# A nanobody against a Roadblock/LAMTOR2 domain protein

The target is a Roadblock/LAMTOR2 domain-containing protein from unclassified Theionarchaea.

Target sequence: MYAPEEIKSYMNGVHGAFLMVKDVPTFSDFDMTYLSKTVYYLRRFMEENRGASRLYVCGQKRDVVVYLDDQYTMGVMVSKNINIHLLHRIVNKIFSHLKSSIEEKTSPEDAAQRVRTFFTSV

Starting nanobody, numbered sequentially along the chain: QVQLVESGGGLVRPGGSLRLSCAASGSSVIFFVMGWYRQAPGKQRELVARINILDDADYADSVKGRFTISRDNAKNAVYLQMNSLKPEDTAVYYCNAKGLFPRSPDYWGQGTQVTVSS

Backbone model:
Amino acid sequence: MYAPEEIKSYMNGVHGAFLMVKDVPTFSDFDMTYLSKTVYYLRRFMEENRGASRLYVCGQKRDVVVYLDDQYTMGVMVSKNINIHLLHRIVNKIFSHLKSSIEEKTSPEDAAQRVRTFFTSV
Amino acid sequence: QVQLVESGGGLVRPGGSLRLSCAASGSSVIFFVMGWYRQAPGKQRELVARINILDDADYADSVKGRFTISRDNAKNAVYLQMNSLKPEDTAVYYCNAKGLFPRSPDYWGQGTQVTVSS
Repeated sequence: MYAPEEIKSYMNGVHGAFLMVKDVPTFSDFDMTYLSKTVYYLRRFMEENRGASRLYVCGQKRDVVVYLDDQYTMGVMVSKNINIHLLHRIVNKIFSHLKSSIEEKTSPEDAAQRVRTFFTSV
Repeated sequence: QVQLVESGGGLVRPGGSLRLSCAASGSSVIFFVMGWYRQAPGKQRELVARINILDDADYADSVKGRFTISRDNAKNAVYLQMNSLKPEDTAVYYCNAKGLFPRSPDYWGQGTQVTVSS
């Protein structure tokens, strides 16, 4: 009768993330330098149009899924077989919560500081 | 730093109910997978219930149908409603907050004792 089902980590296949408020980084678990120019230009487009976009970047061992809108950029390093639809829902929920928690008029530097308190202990 | 404080434990007769509360400070519960674990004397700590940021909940088989985890974002708290309690539910119950990414530390409360006894 005993054999409790152990539920593994919430999102198997996530290996790290980075997050930016506008152009201000908050945290990064991996080197995203190779994405910097693409993110910069997509951010300009998103800000001008108040739009949102996603970018899937294929690597040899891991992929990176980058989510952008006019205020936030989050990149998530993932396994090749990640449940992409679940990941989309999670990141969209994170963005929604950030927008409800931080007023748009907040300076990017002040907003980045508050975001750091949400996601890191350091 | 995230701090978690459990409350609501106590002594209850079999078949009774208790509601545990976990008050969080230092961050918002909406950015974590929140969970309840329990540890009975001489046993390893085991997962009881957890709830993700999408409000999907998972339960240990031994508590399904009797326990319900919930999140109140406005109060920055997580709850465990425990119904139809049995002596085997006796344990120290711990609140846990797990960050969404592998490098994020886990946060634990100090625990609250639940005793189910005649």

All the structures and binding effects described here are computed predictions, and none has been measured.

## CDR1 and CDR2

As a variant of the starting design, S28G is predicted to be a much weaker binder. The binder's S28 lies in CDR1 and has no stable contact with the target, yet with glycine there the complex cannot be modelled with confidence. No lost contact accounts for this, though glycine may leave the loop too flexible in this setting. The starting design remains the current lead.

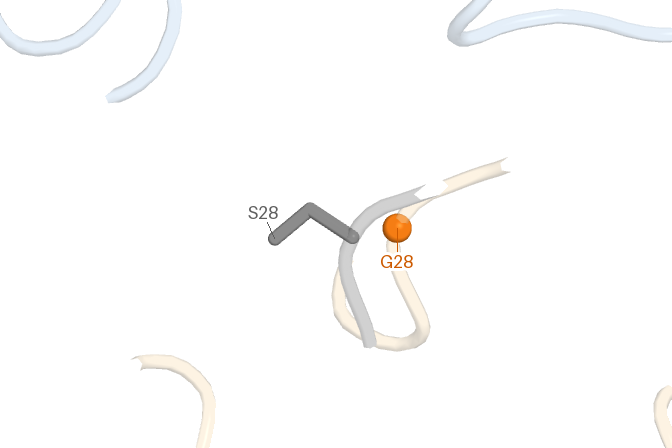
Binder mutation S28G, with the old side chain gray and the new residue orange; target residues are blue in the close-ups, but none is near enough to be drawn here. Throughout, dashed lines are the polar contacts of just the one model drawn; the text goes by what most predictions agree on, which may be fewer bonds.

Versus the current lead, N52F is predicted to bind far worse. N52, in CDR2, rests against target Y10, while the phenylalanine variant finds no reliable placement. An aromatic ring can be a good neighbour for tyrosine, but this site may be better suited to a small polar side chain.

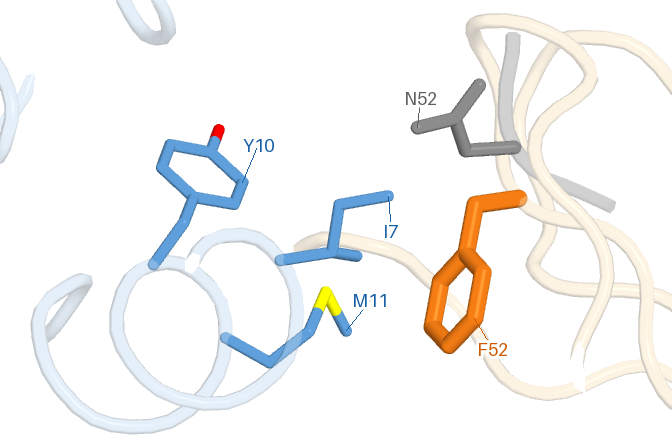
Binder mutation N52F with target I7, Y10 and M11.

## CDR3 and CDR1 near target F119, D29 and H97

Judged against the current lead, S104Y confers diminished binding in the prediction. S104, in CDR3, only grazes target F119, so a larger side chain could in principle make more of that contact. With tyrosine, however, the binding mode becomes uncertain. Its rigid ring or polar tip may fit poorly here.

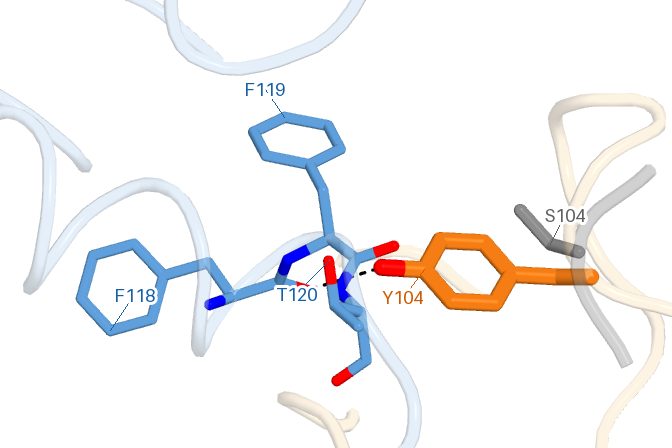
Binder mutation S104Y with target F118, F119 and T120.

For I30S together with R103T, the predicted outcome is a large loss of affinity. In the current lead, I30 of CDR1 leans on target H97. R103 of CDR3 lies against target D29, forms a salt bridge with it and hydrogen-bonds to the backbone of the target's S28. Serine gives up hydrophobic surface, and threonine has neither the reach nor the charge of arginine. The variant has no dependable pose, and either mutation could be responsible.

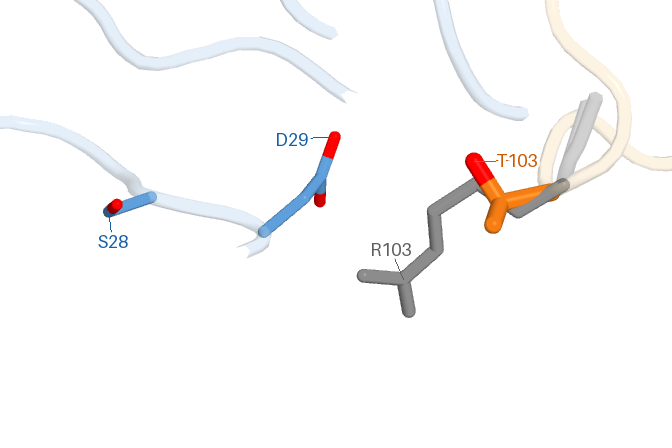
Binder mutation R103T with the target's S28 and D29.

S104L turns the current lead into a stronger predicted binder. Where serine merely brushed target F119, leucine packs against it. The nanobody also shifts, so that binder R50 leaves target I7 and binder R103 loses its hydrogen bond to the backbone of target S28. Given the tyrosine result, size alone cannot be the explanation. More likely a branched aliphatic side chain suits the surface of F119 well enough to offset those losses. The S104L variant becomes the current lead.

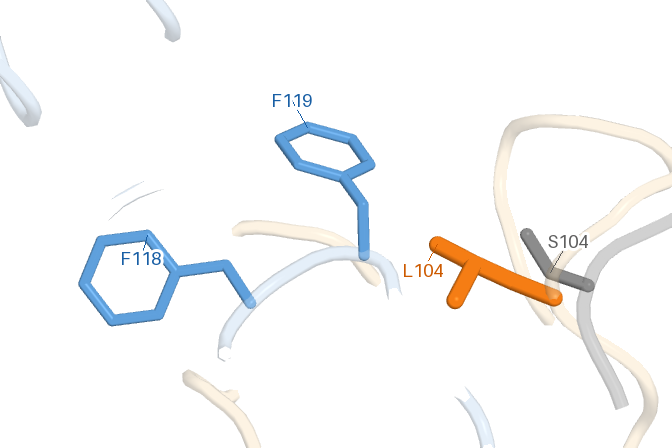
Binder mutation S104L with target F118 and F119.

## CDR2 beside the target's N-terminal segment

Versus this new lead, N52Y is expected to bind far worse. In the shifted pose, binder N52 no longer holds a steady contact with the target, and the tyrosine variant cannot be placed reliably. Since there is no direct contact to lose, the cost may come from crowding or from a change in the shape of CDR2.

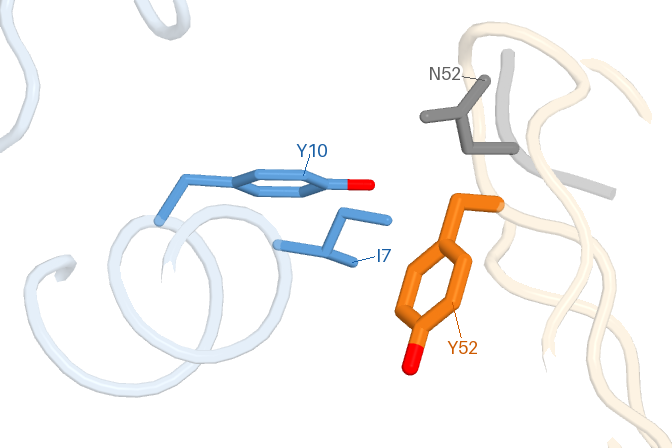
Binder mutation N52Y with target I7 and Y10.

Judged against the same lead, N52F, now on the S104L background, confers weaker predicted binding. This time there is a pose to inspect. Binder F52 reaches target I7, while target K93 gains a hydrogen bond to the backbone of binder I53 and a salt bridge with binder D55. These added contacts do not explain the loss. Every aromatic replacement tried at 52 does worse than asparagine, which stays.

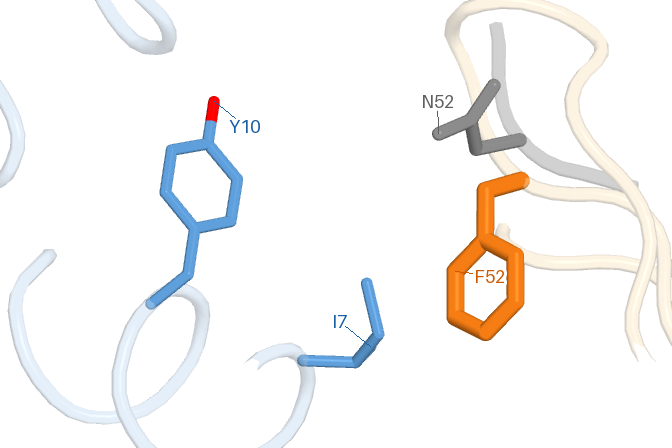
Binder mutation N52F with target I7 and Y10.

## The edge of CDR1 and the CDR2 and CDR3 contacts

For G26Y, the predicted outcome is a loss of affinity. G26, at the start of CDR1, makes only glancing contact with target T117, and tyrosine does no more. The ring finds no useful partner, and the loop may miss the backbone freedom that glycine allows.

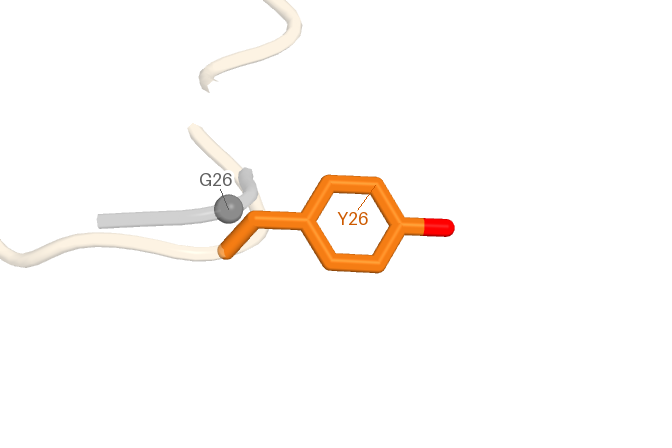
Binder mutation G26Y, with no target residue close enough to be drawn.

As a variant of the current lead, G26R with I53L is modelled as a much weaker binder. Binder G26 is peripheral, but I53 in CDR2 sits against I90, K93 and I94 on a target helix. No trustworthy pose emerges for the pair. Leucine keeps the hydrophobic character while moving the branch point, which could spoil a close fit. However, glycine 26 is again replaced by something large, so the loss cannot be assigned to I53L alone.

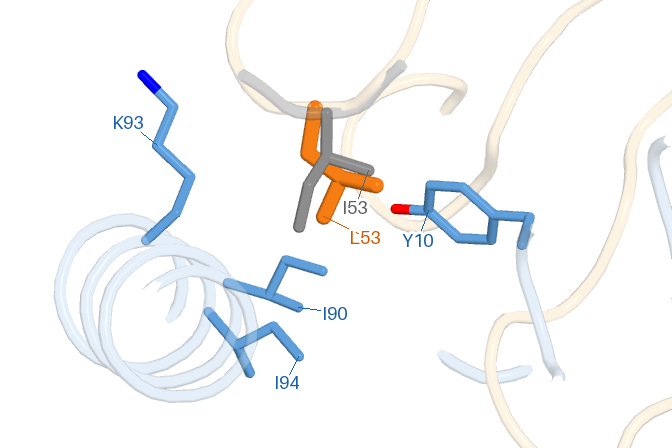
Binder mutation I53L with target Y10, I90, K93 and I94.

Versus the current lead, P102W with R103W is predicted to bind far worse. Binder P102 lies along target V14, H15 and G16. Binder R103 contacts target F27 and D29, with a salt bridge to D29 and a hydrogen bond to the backbone of F119. With adjacent tryptophans, the model settles on no convincing arrangement. The pair removes both the proline's constraint and the arginine's charge while adding considerable bulk, and any of these changes could disrupt CDR3.

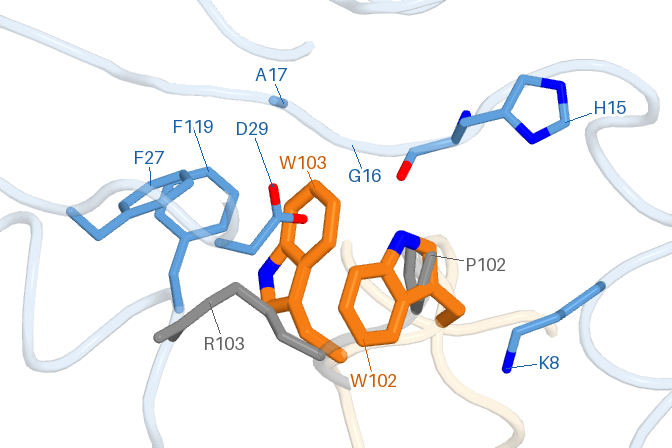
Binder mutations P102W and R103W with target residues including H15, G16, F27, D29 and F119.

Judged against the current lead, L54I confers diminished predicted binding. Binder L54, in CDR2, packs against target R89, I90 and K93, and isoleucine touches the same residues, so the contacts alone do not explain the difference. Leucine branches farther from the backbone and may fit better among I90 and the aliphatic stems of the basic residues.

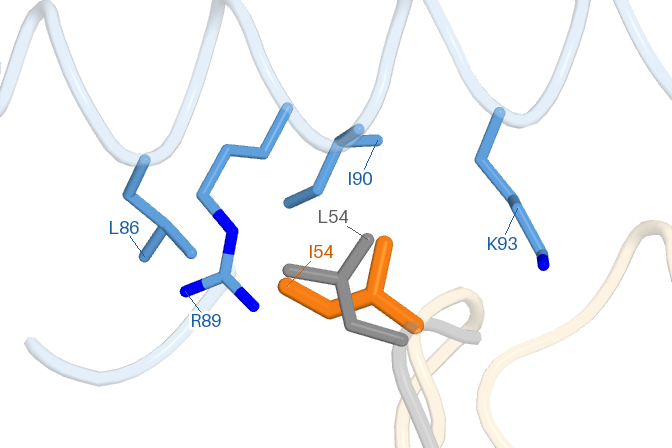
Binder mutation L54I with target L86, R89, I90 and K93.

## CDR1 and the target's C-terminal end

For S28G, now made in the lead that carries S104L, the predicted outcome is a gain of affinity. In this background, binder S28 hydrogen-bonds to target H97 and rests on F118. Glycine gives up those contacts, the pose shifts, and G28 forms a backbone-to-backbone hydrogen bond with target V122. Binder G26 does likewise, and binder L4 and A24 close against the same valine, although binder S27 loses its hydrogen bond to the backbone of target F118.

Removing the side chain plausibly lets the end of the target chain lie against the CDR1 backbone. The same mutation was strongly unfavorable in the starting design, so its benefit depends on S104L, perhaps through the earlier shift in pose. The current lead now carries both mutations.

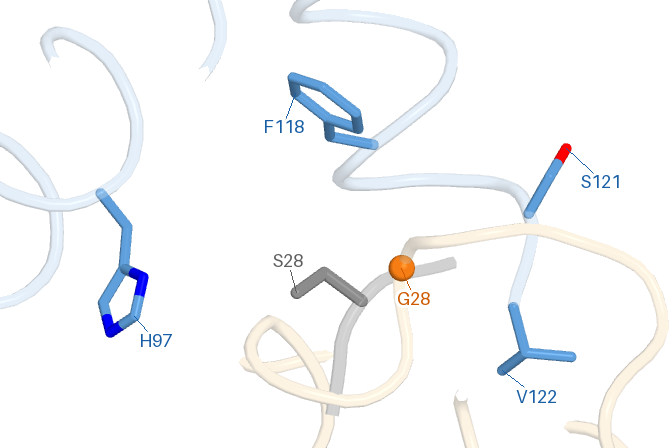
Binder mutation S28G with target H97, F118, S121 and V122.

## Around the target's helices and D29

K98G makes the current lead a much weaker predicted binder. K98, at the base of CDR3, lies against target I7 and K8, whereas glycine scarcely reaches I7. Binder V33 also loses its contact with target Y10. A long side chain seems necessary to span the gap to this segment, and it may support the neighbouring packing too.

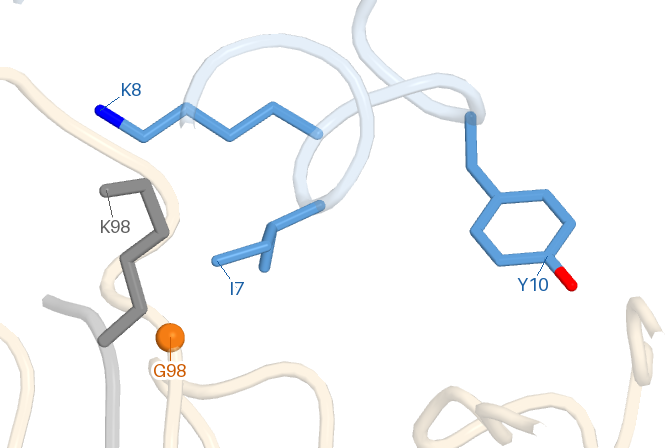
Binder mutation K98G with target I7, K8 and Y10.

Versus the current lead, L54K is computed to bind far worse. Binder L54 sits against target R89, I90 and K93, and the lysine variant yields no credible pose. The likely problem is that it brings a positive charge between two basic residues while taking hydrophobic cover away from I90.

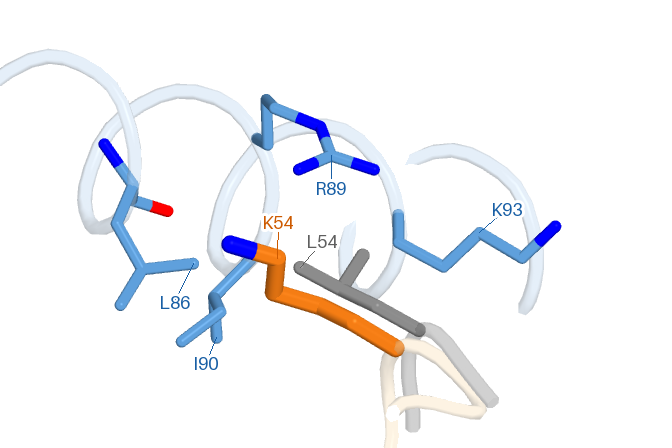
Binder mutation L54K, laid onto the earlier design's pose, with target L86, R89, I90 and K93.

Judged against the current lead, R50S with R103Y confers reduced binding in the model. R50, in CDR2, only skims target E6, and serine makes no lasting contact. At binder position 103, arginine's packing against target D29 gives way to tyrosine packing on F27, with a backbone hydrogen bond to D29. The pose shifts and binder D58 meets target P4, but binder G26 loses its hydrogen bond to target V122, and binder F32 and V33 come away from target T120 and Y10, respectively. Those losses may outweigh the new contacts, although the effects of the two mutations cannot be separated.

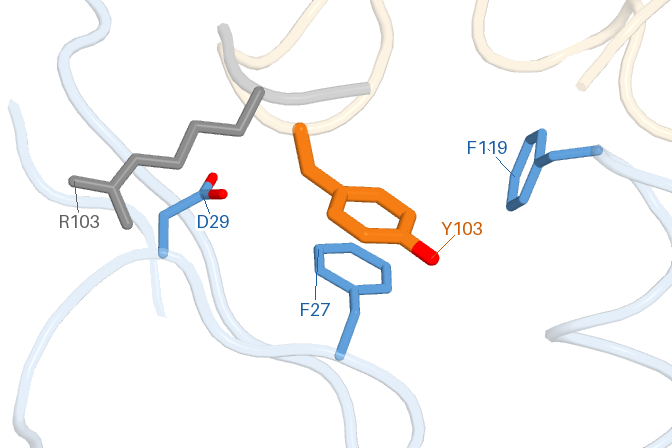
Binder mutation R103Y with target F27, D29 and F119.

For I30L with K98R, the predicted outcome is a gain of affinity. Binder L30 rests on target H97, as isoleucine did. Where K98 contacted target I7 and K8, R98 runs along K8, S9 and Y10 and hydrogen-bonds to the K8 backbone, a role that suits arginine's long reach and guanidinium group.

Elsewhere, the backbone of binder F31 gains a hydrogen bond to target Y10, binder A97 reaches target V122, and binder L100 trades target I94 for A17. Binder F32 loses its packing with target T120 and S121. The local change is more evident at 98, but neither mutation is tested alone, so the credit belongs to the pair. Both are carried forward.

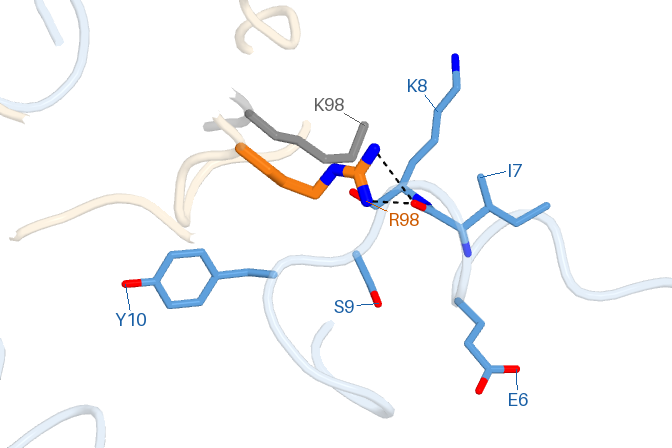
Binder mutation K98R with target E6, I7, K8, S9 and Y10.

## The whole interface

The best design overall carries S28G, I30L, K98R and S104L. It is predicted to bind far better than the starting nanobody, and its interface is modelled with moderate confidence.

Final sequence: QVQLVESGGGLVRPGGSLRLSCAASGSGVLFFVMGWYRQAPGKQRELVARINILDDADYADSVKGRFTISRDNAKNAVYLQMNSLKPEDTAVYYCNARGLFPRLPDYWGQGTQVTVSS

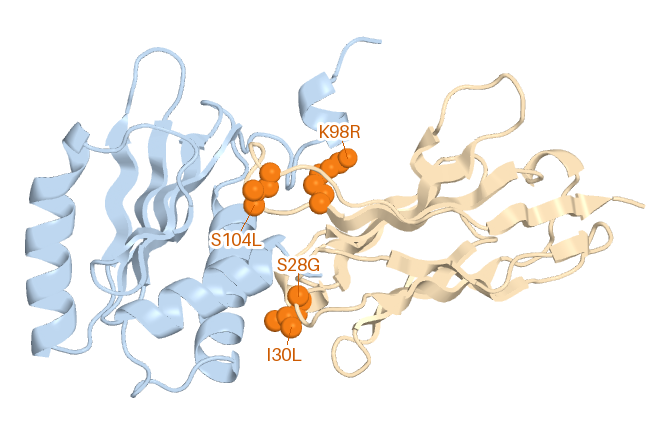
The final complex, with the target pale blue, the binder pale orange and the side chains that differ from the start shown as orange spheres.

The predictions favor well-fitted hydrophobic side chains along the target helix that bears R89 through L98. Binder I53 and L54 cover the area around target I90 and K93, binder L30 meets H97, and binder F31 links that helix to target F118 and F119. At 54, leucine is preferred to both isoleucine and lysine. In CDR3, L100, F101 and P102 cover the target's strands, while R103 engages target D29. Leucine is favored over serine or tyrosine at 104, where it ends up against target F27 and T120.

Near the ends of the target chain, the predictions favor access to its backbone. A long side chain at binder 98, arginine in the best design, follows target K8 to Y10. Once L104 is present, glycine at binder 28 appears to let CDR1 hydrogen-bond to the backbone of target S121 and V122, with the nanobody framework packing around the valine.

The predictions argue against aromatic residues at binder 52, bulk at 26, glycine at 98 and positive charge at 54. They also favor keeping I53, P102, R103 and a hydrophobic residue at 30, though that evidence comes only from paired mutations.